Editing a nanobody against a NIPSNAP domain-containing protein

The starting design was a 122-residue nanobody modelled against a NIPSNAP domain-containing protein from the Terrabacteria group. Every structure and binding outcome here was computed rather than measured.

Target sequence: MRIELTRFRVREGARAKVDEWMAFLNENEDAVRETLEPEEMYVETIFHEVVDNVDYLYWYSVQGESGQSVNHSEHWLDKHHVAFWKECIDDTYPGEDLTPRVHMVPQRVEAAMVPLVCE

Starting nanobody: EVQLVESGGRLVRTGGSLRLSCAASGFGRTMSAAGWFRQAPGKEREVVAAIDLFDGSTWHADSVKGRFTISRDNAKNTVYLQMNSLKPEDTAVYYCAAAKGFSLNPEEFRYWGQGTQVTVSS

Predicted complex (target, then binder):
């Protein structure tokens, strides 16, 4: 099980595009869920912070070890997601990993975090 | 956990060819770059080639352009370095690396393999 929290900086002037990006994801929940299972992505939450007029996005994830990367995906939603990423994320600021210290999940929930069996 | 495992390094003659492989696992949605780096004895680690994992665009150092080609096989989660027309100055330990942001600076790559030795003899 891989637990990550990574901070990314938003490109100067891209806040409106980030808002569009987040709305796109929120408005397409069923399609989002379709992309998560091949990636073994059990939880993905994106947080947005503004500090001194600089926007940051925090990517929190709980993921299996064998999931497909997003760049393997032919899913239409993932193609839009990558396009938003390229427009919004400041590549000159490498993503910064925060160290997980404690991860607390009820046993019932943890037991459900397994890959789907393909039929 | 992110794992990068290089293979394919060996002794070759000047003018020979060699293909390095990097088996990658544990990449999440946010891993955006992979690259090959090399370090010769007594020298600093330097970038050889890089690939943007989101769109597949590539970059090669001038010293290897036309001779080395970075590529990937998305189905196998593998990044390759095809090395042609090898020269003694290409002798080094070659490292596969990955990052959450595009860069050519080794200090900005957070994930590294153990390295594979390439030796080019006359």

Numbering runs sequentially along each chain, without an antibody scheme. All three binding loops met the target. In CDR1, R29 formed salt bridges with target E39, E44 and D78, while T30 rested against target F8, W59 and W85. In CDR2, D52 and D55 paired with target K86, and F54 lay on target V82 and W85. In CDR3, K100 paired with target E4 and D97, E108 leaned on target P94, and Y111 hydrogen-bonded to target D97. Each round edited the incumbent, the best nanobody up to that point.

1. With E108F, the binder was predicted to grip the target far better. The CDR3 glutamate had contacted only target P94, whereas phenylalanine spread across T92, Y93 and P94. A broad, uncharged side chain probably suited this target loop better than a carboxylate. This variant became the incumbent.

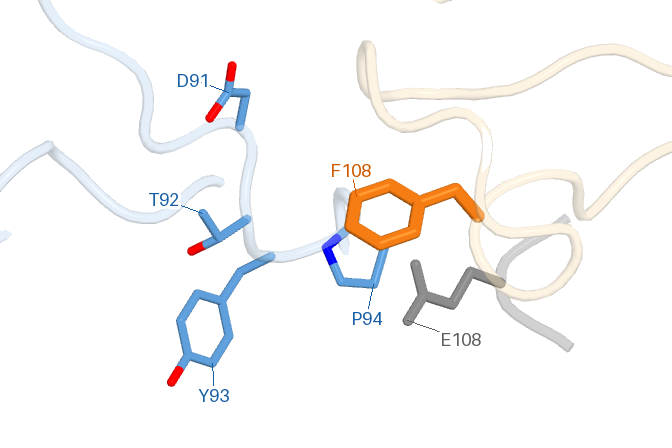
E108F, with the old side chain gray, the new one orange, and target D91, T92, Y93 and P94 blue. Dashes in these pictures mark polar contacts in a single prediction; only those that persist from model to model count as bonds in the text.

2. M31I seemed to hurt predicted binding. The CDR1 methionine had no consistent target partner, and isoleucine only grazed target N71. These contacts did not explain the loss, and methionine stayed.

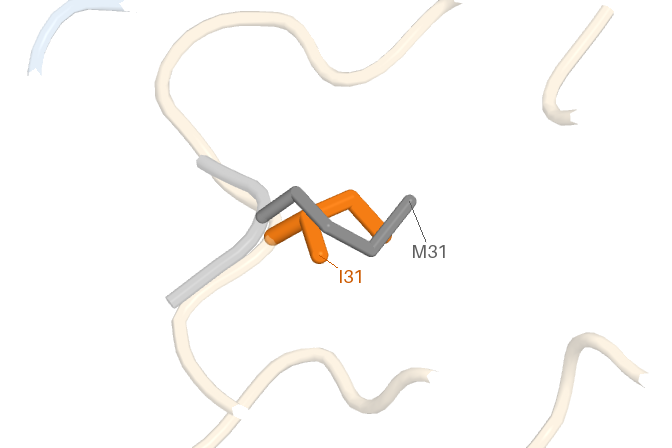
M31I, with no target residue near enough to draw.

3. The sequence containing F27E was predicted to bind far more loosely. The CDR1 phenylalanine had lain against target S69 and V70, but with glutamate the binder could not be placed reliably. Trading a nonpolar ring for a charge may have removed support for the loop. The edit was dropped.

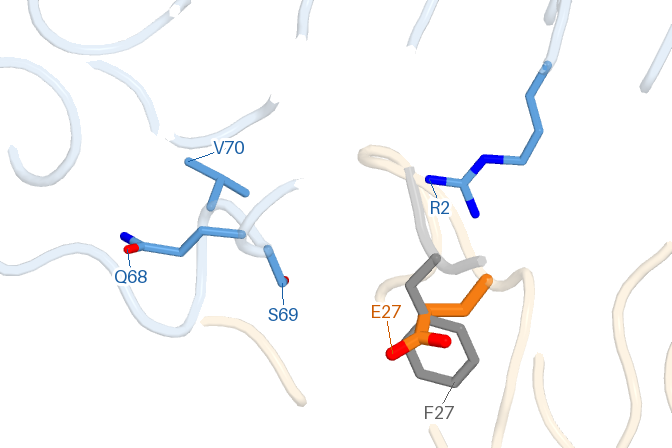
F27E beside target R2, Q68, S69 and V70.

4. With G28D, the modelled grip was far worse. Glycine had brushed target Q63. Aspartate brought a negative charge near target E4, and neighbouring binder R29 lost its packing against target E39 and M41. Repulsion may have contributed, though simply adding a side chain could have distorted CDR1. Glycine stayed.

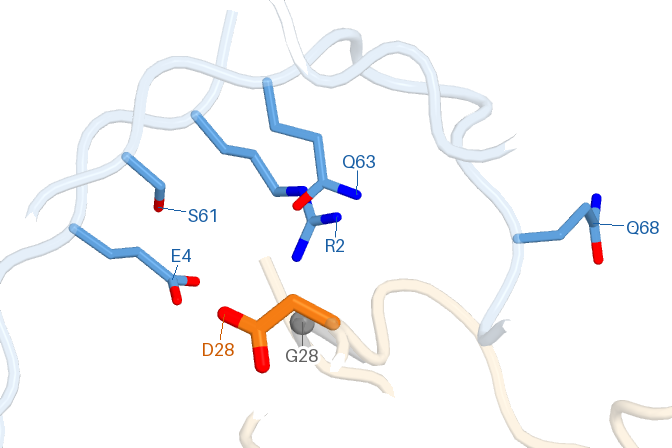
G28D among target R2, E4, S61, Q63 and Q68.

5. G28L seemed to hurt predicted binding badly. Glycine's light contact with target Q63 gave way to a complex with no dependable arrangement. Since leucine is uncharged, this suggested that the position needed glycine's small size or backbone freedom. The incumbent stood.

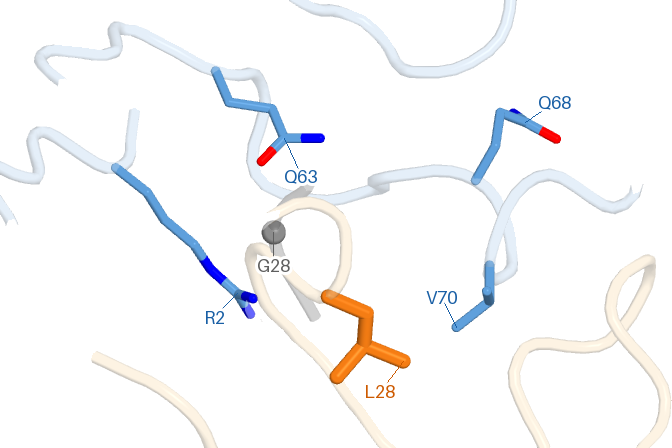
G28L near target R2, Q63, Q68 and V70.

6. The sequence containing N105R bound with about the same predicted tightness. This CDR3 asparagine had made no lasting target contact, and arginine merely skimmed target T92. Apparently neither contributed much in this pose, and asparagine was retained.

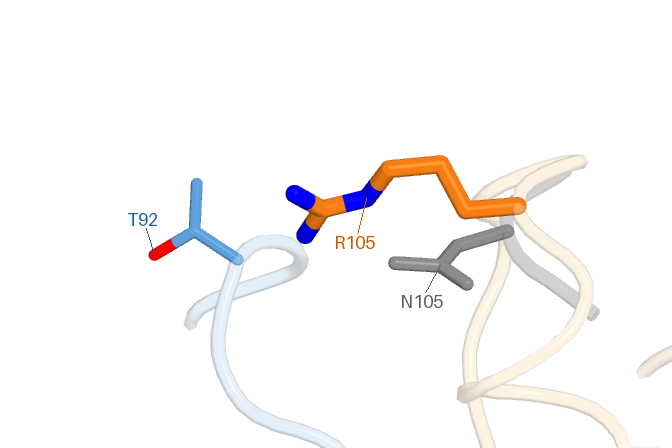
N105R next to target T92.

7. With G26Q, T30W and D52Y together, the predicted grip was far worse. Binder G26 had grazed target R2, T30 had nestled against target F8, W59 and W85, and D52 had paired with target K86. The variant had no trustworthy placement. Crowding by tryptophan and loss of the salt bridge were both plausible causes, but no edit was isolated and none was kept.

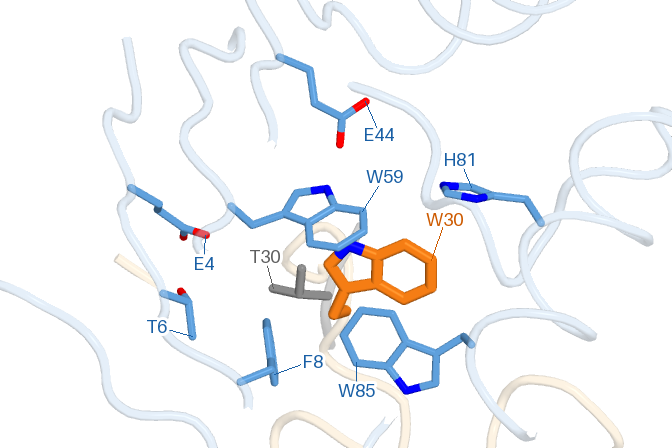
T30W with nearby target residues, including F8, W59 and W85.

8. The combination of T30N, K100T and Y111R seemed to hurt predicted binding severely. Binder T30 had sat against the target's aromatic cluster, K100 had bridged target E4 and D97 and hydrogen-bonded to T6, and Y111 had bonded to target D97. Afterwards, the model could not settle the complex. Threonine lacks lysine's reach and charge, which may have mattered, but any of the edits could have contributed. All were dropped.

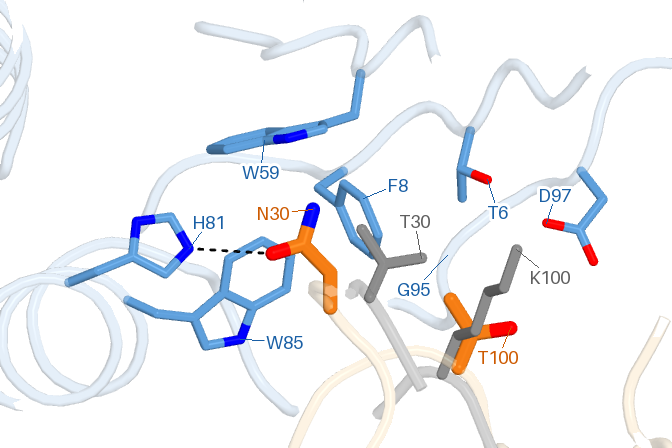
K100T and T30N with target residues including T6, F8, W59, W85 and D97.

9. The sequence containing D52E, F108Q and Y111N was predicted to bind more tightly. Binder E52 kept the salt bridge to target K86. Q108 exchanged the ring's packing for contact with target D91, including a hydrogen bond to its backbone, while N111 gave up the bond to target D97. The pose shifted: binder G28 gained a backbone hydrogen bond with target V70, and binder M31 and S32 bonded to target N71. Meanwhile binder F54 left target W85, and K100 lost its bonds to target T6 and G95. No single edit could take the credit, and all three entered the new incumbent.

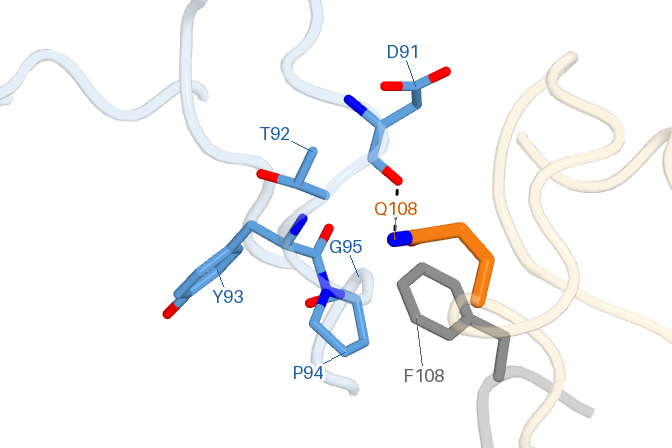
F108Q alongside target D91, T92, Y93, P94 and G95.

10. With S32H, the modelled grip was about the same. Histidine preserved serine's hydrogen bond to target N71, while other binder residues gained and lost contacts along target V70 to H72. One polar partner had apparently stood in for another, and the incumbent was unchanged.

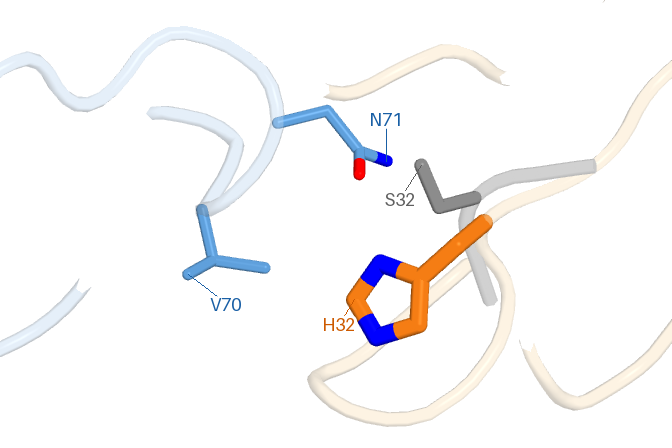
S32H beside target V70 and N71.

11. N105S seemed to hurt predicted binding. In the shifted pose, asparagine had hydrogen-bonded to the backbone of target D91, which serine only brushed. Binder S103 also lost its bond to that residue, and Q108 its packing there. Serine was probably too short to sustain this network, so asparagine stayed.

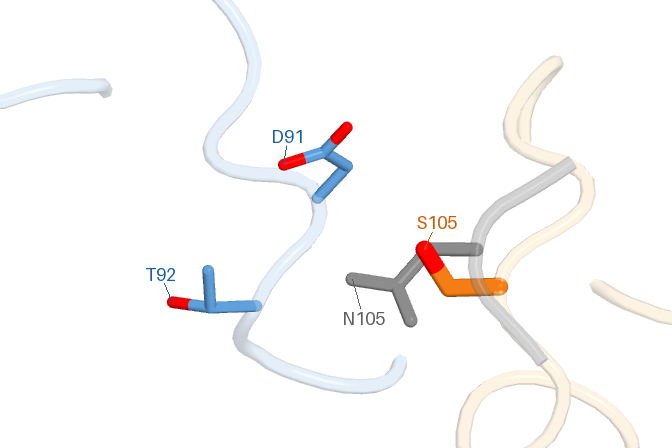
N105S near target D91 and T92.

12. The sequence containing F102Y was predicted to bind more loosely. Both CDR3 rings lay against target V70, V82, W85 and K86, but binder G28, M31 and F54 lost backbone hydrogen bonds to target V70 or N71. Accommodating the added hydroxyl may have nudged the neighbouring loops. Phenylalanine was retained.

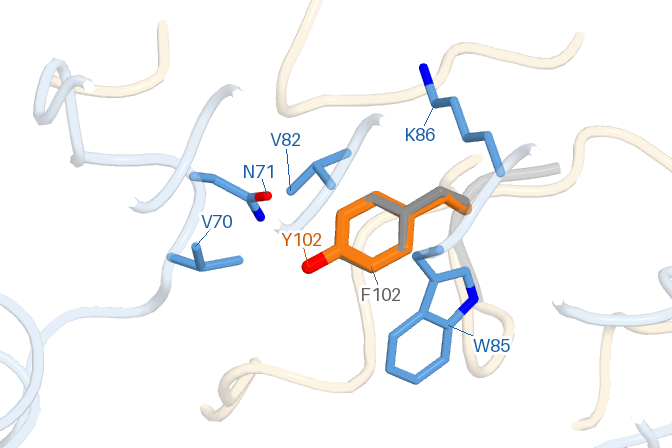
F102Y among target V70, N71, V82, W85 and K86.

13. With S103Y, the predicted grip was far worse. Serine had tucked against target D91 and hydrogen-bonded to it, whereas the tyrosine variant found no reliable position. Both residues carry a hydroxyl, but tyrosine's sits beyond a large ring that probably did not fit. The edit was dropped.

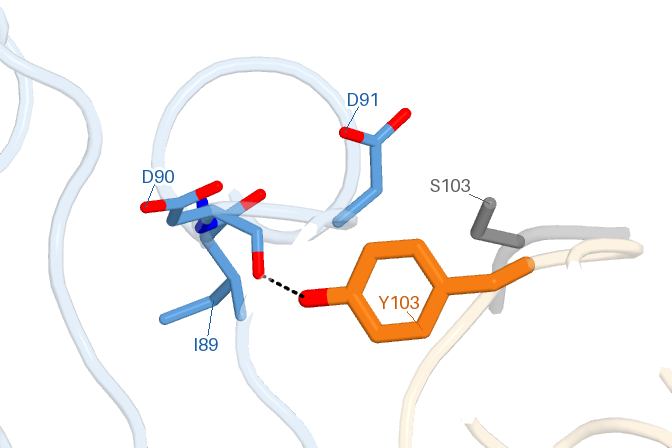
S103Y next to target I89, D90 and D91.

14. R29S seemed neutral for predicted binding. Arginine had formed salt bridges with target E39, E44 and D78 and lain along L36 and M41, while serine offered just a hydrogen bond to target E44. The contacts did not explain so little change, although the cost of stripping water from charges can offset salt bridges. The incumbent kept arginine.

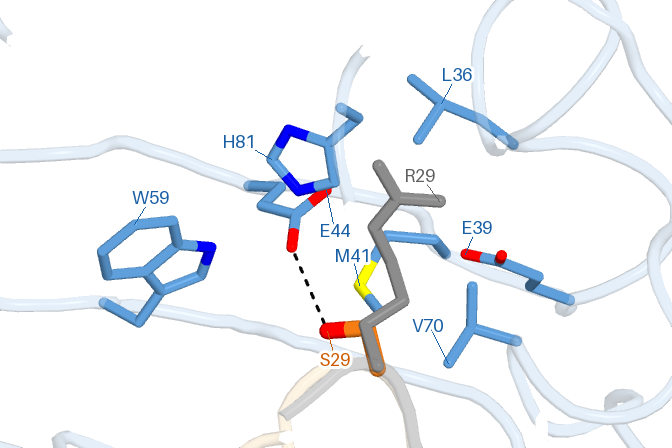
R29S with target residues including L36, E39, M41 and E44.

15. The sequence containing M31L, E52R and F102I was predicted to bind far more loosely. Binder M31 had made a backbone hydrogen bond with target N71, E52 had paired with target K86, and F102 had covered the patch around target V82 and W85. No convincing complex emerged for the variant. Arginine facing lysine and the missing ring were both suspects, but their effects could not be separated. The incumbent stood.

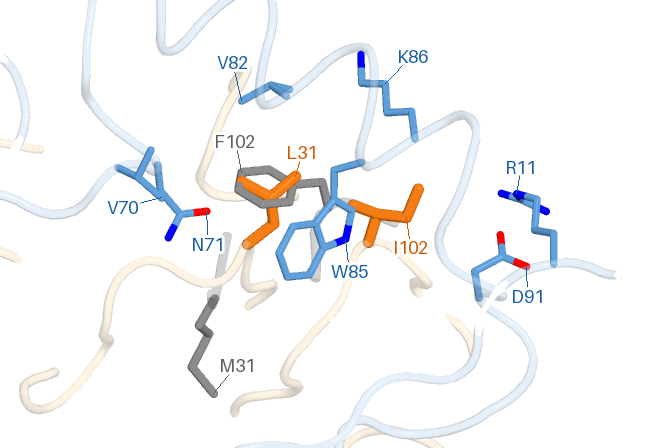
F102I and M31L with target residues including V70, N71, V82, W85 and K86.

16. With S32Y, the binder was predicted to grip the target better. Serine's hydrogen bond to target N71 was replaced by a ring lying against target V70, N71, V82 and W85. Among other adjustments, binder S103 gained a bond to the backbone of target D91, and G28 lost its bond with target V70. Tyrosine probably helped by covering nonpolar surface that neither serine nor histidine had reached. This variant became the incumbent.

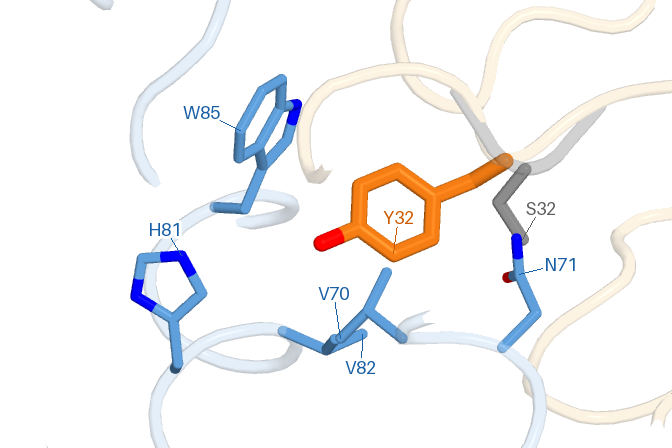
S32Y among target V70, N71, H81, V82 and W85.

17. Together, G28K, F102L and R110Q seemed to hurt predicted binding badly. Binder K28 gained a salt bridge to target E4, but L102 lost the ring's contacts with target V82, W85 and K86. Q110 traded contact with target P94 and a salt bridge to E96 for a bond to the backbone of target G95. Binder R29 and Y32 also lost some packing. The new ion pair evidently did not compensate, though no single edit could be blamed. None was kept.

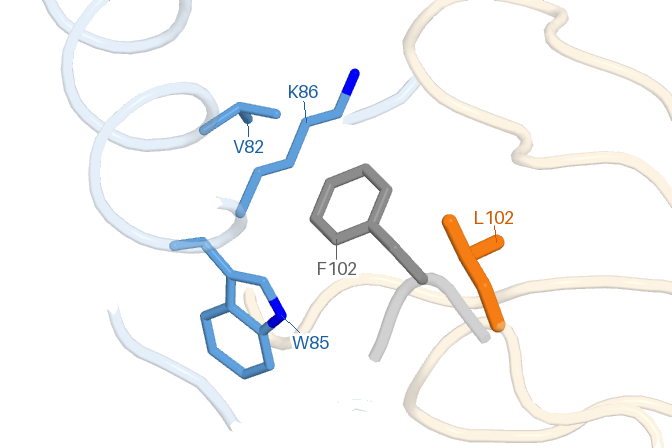
F102L beside target V82, W85 and K86.

The best design overall came from round 16. It carried S32Y, D52E, E108Q and Y111N relative to the start, had a confidently modelled interface, and was predicted to bind far better than the starting nanobody.

Final nanobody: EVQLVESGGRLVRTGGSLRLSCAASGFGRTMYAAGWFRQAPGKEREVVAAIELFDGSTWHADSVKGRFTISRDNAKNTVYLQMNSLKPEDTAVYYCAAAKGFSLNPEQFRNWGQGTQVTVSS

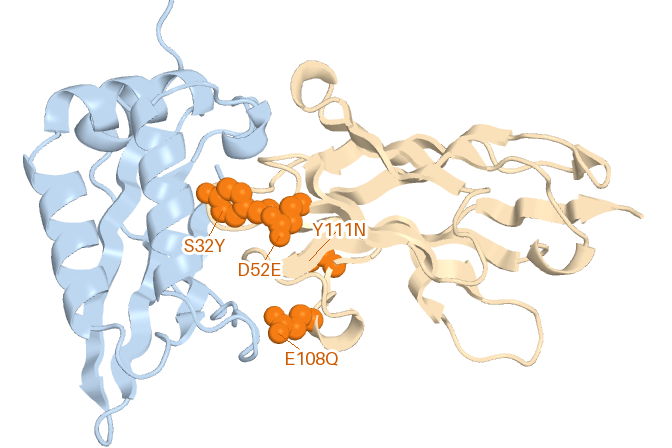
The whole final complex, with the target pale blue, the binder pale orange, and side chains that differ from the start as orange spheres.

The predictions favored aromatic cover over target V82 and W85, supplied by binder Y32 and F102, with phenylalanine preferred to tyrosine at 102. Beside them, the small T30 fitted against target F8, W59 and W85. Complementary charges surrounded this core: binder E52 and D55 faced target K86, K100 faced target E4 and D97, and R110 faced target E96. Neither T30 nor these charges were tested alone, and R29, despite its salt bridges, could become serine with little predicted effect.

Along the target loop from D91 to P94, the models favored a small S103, asparagine over serine at 105, and an uncharged residue at 108, either phenylalanine or, with its companion edits, glutamine. In CDR1 they favored keeping F27, G28 and M31. The clearest things to avoid, on these predictions, were an acid at 27, a side chain at 28 and a bulky ring at 103.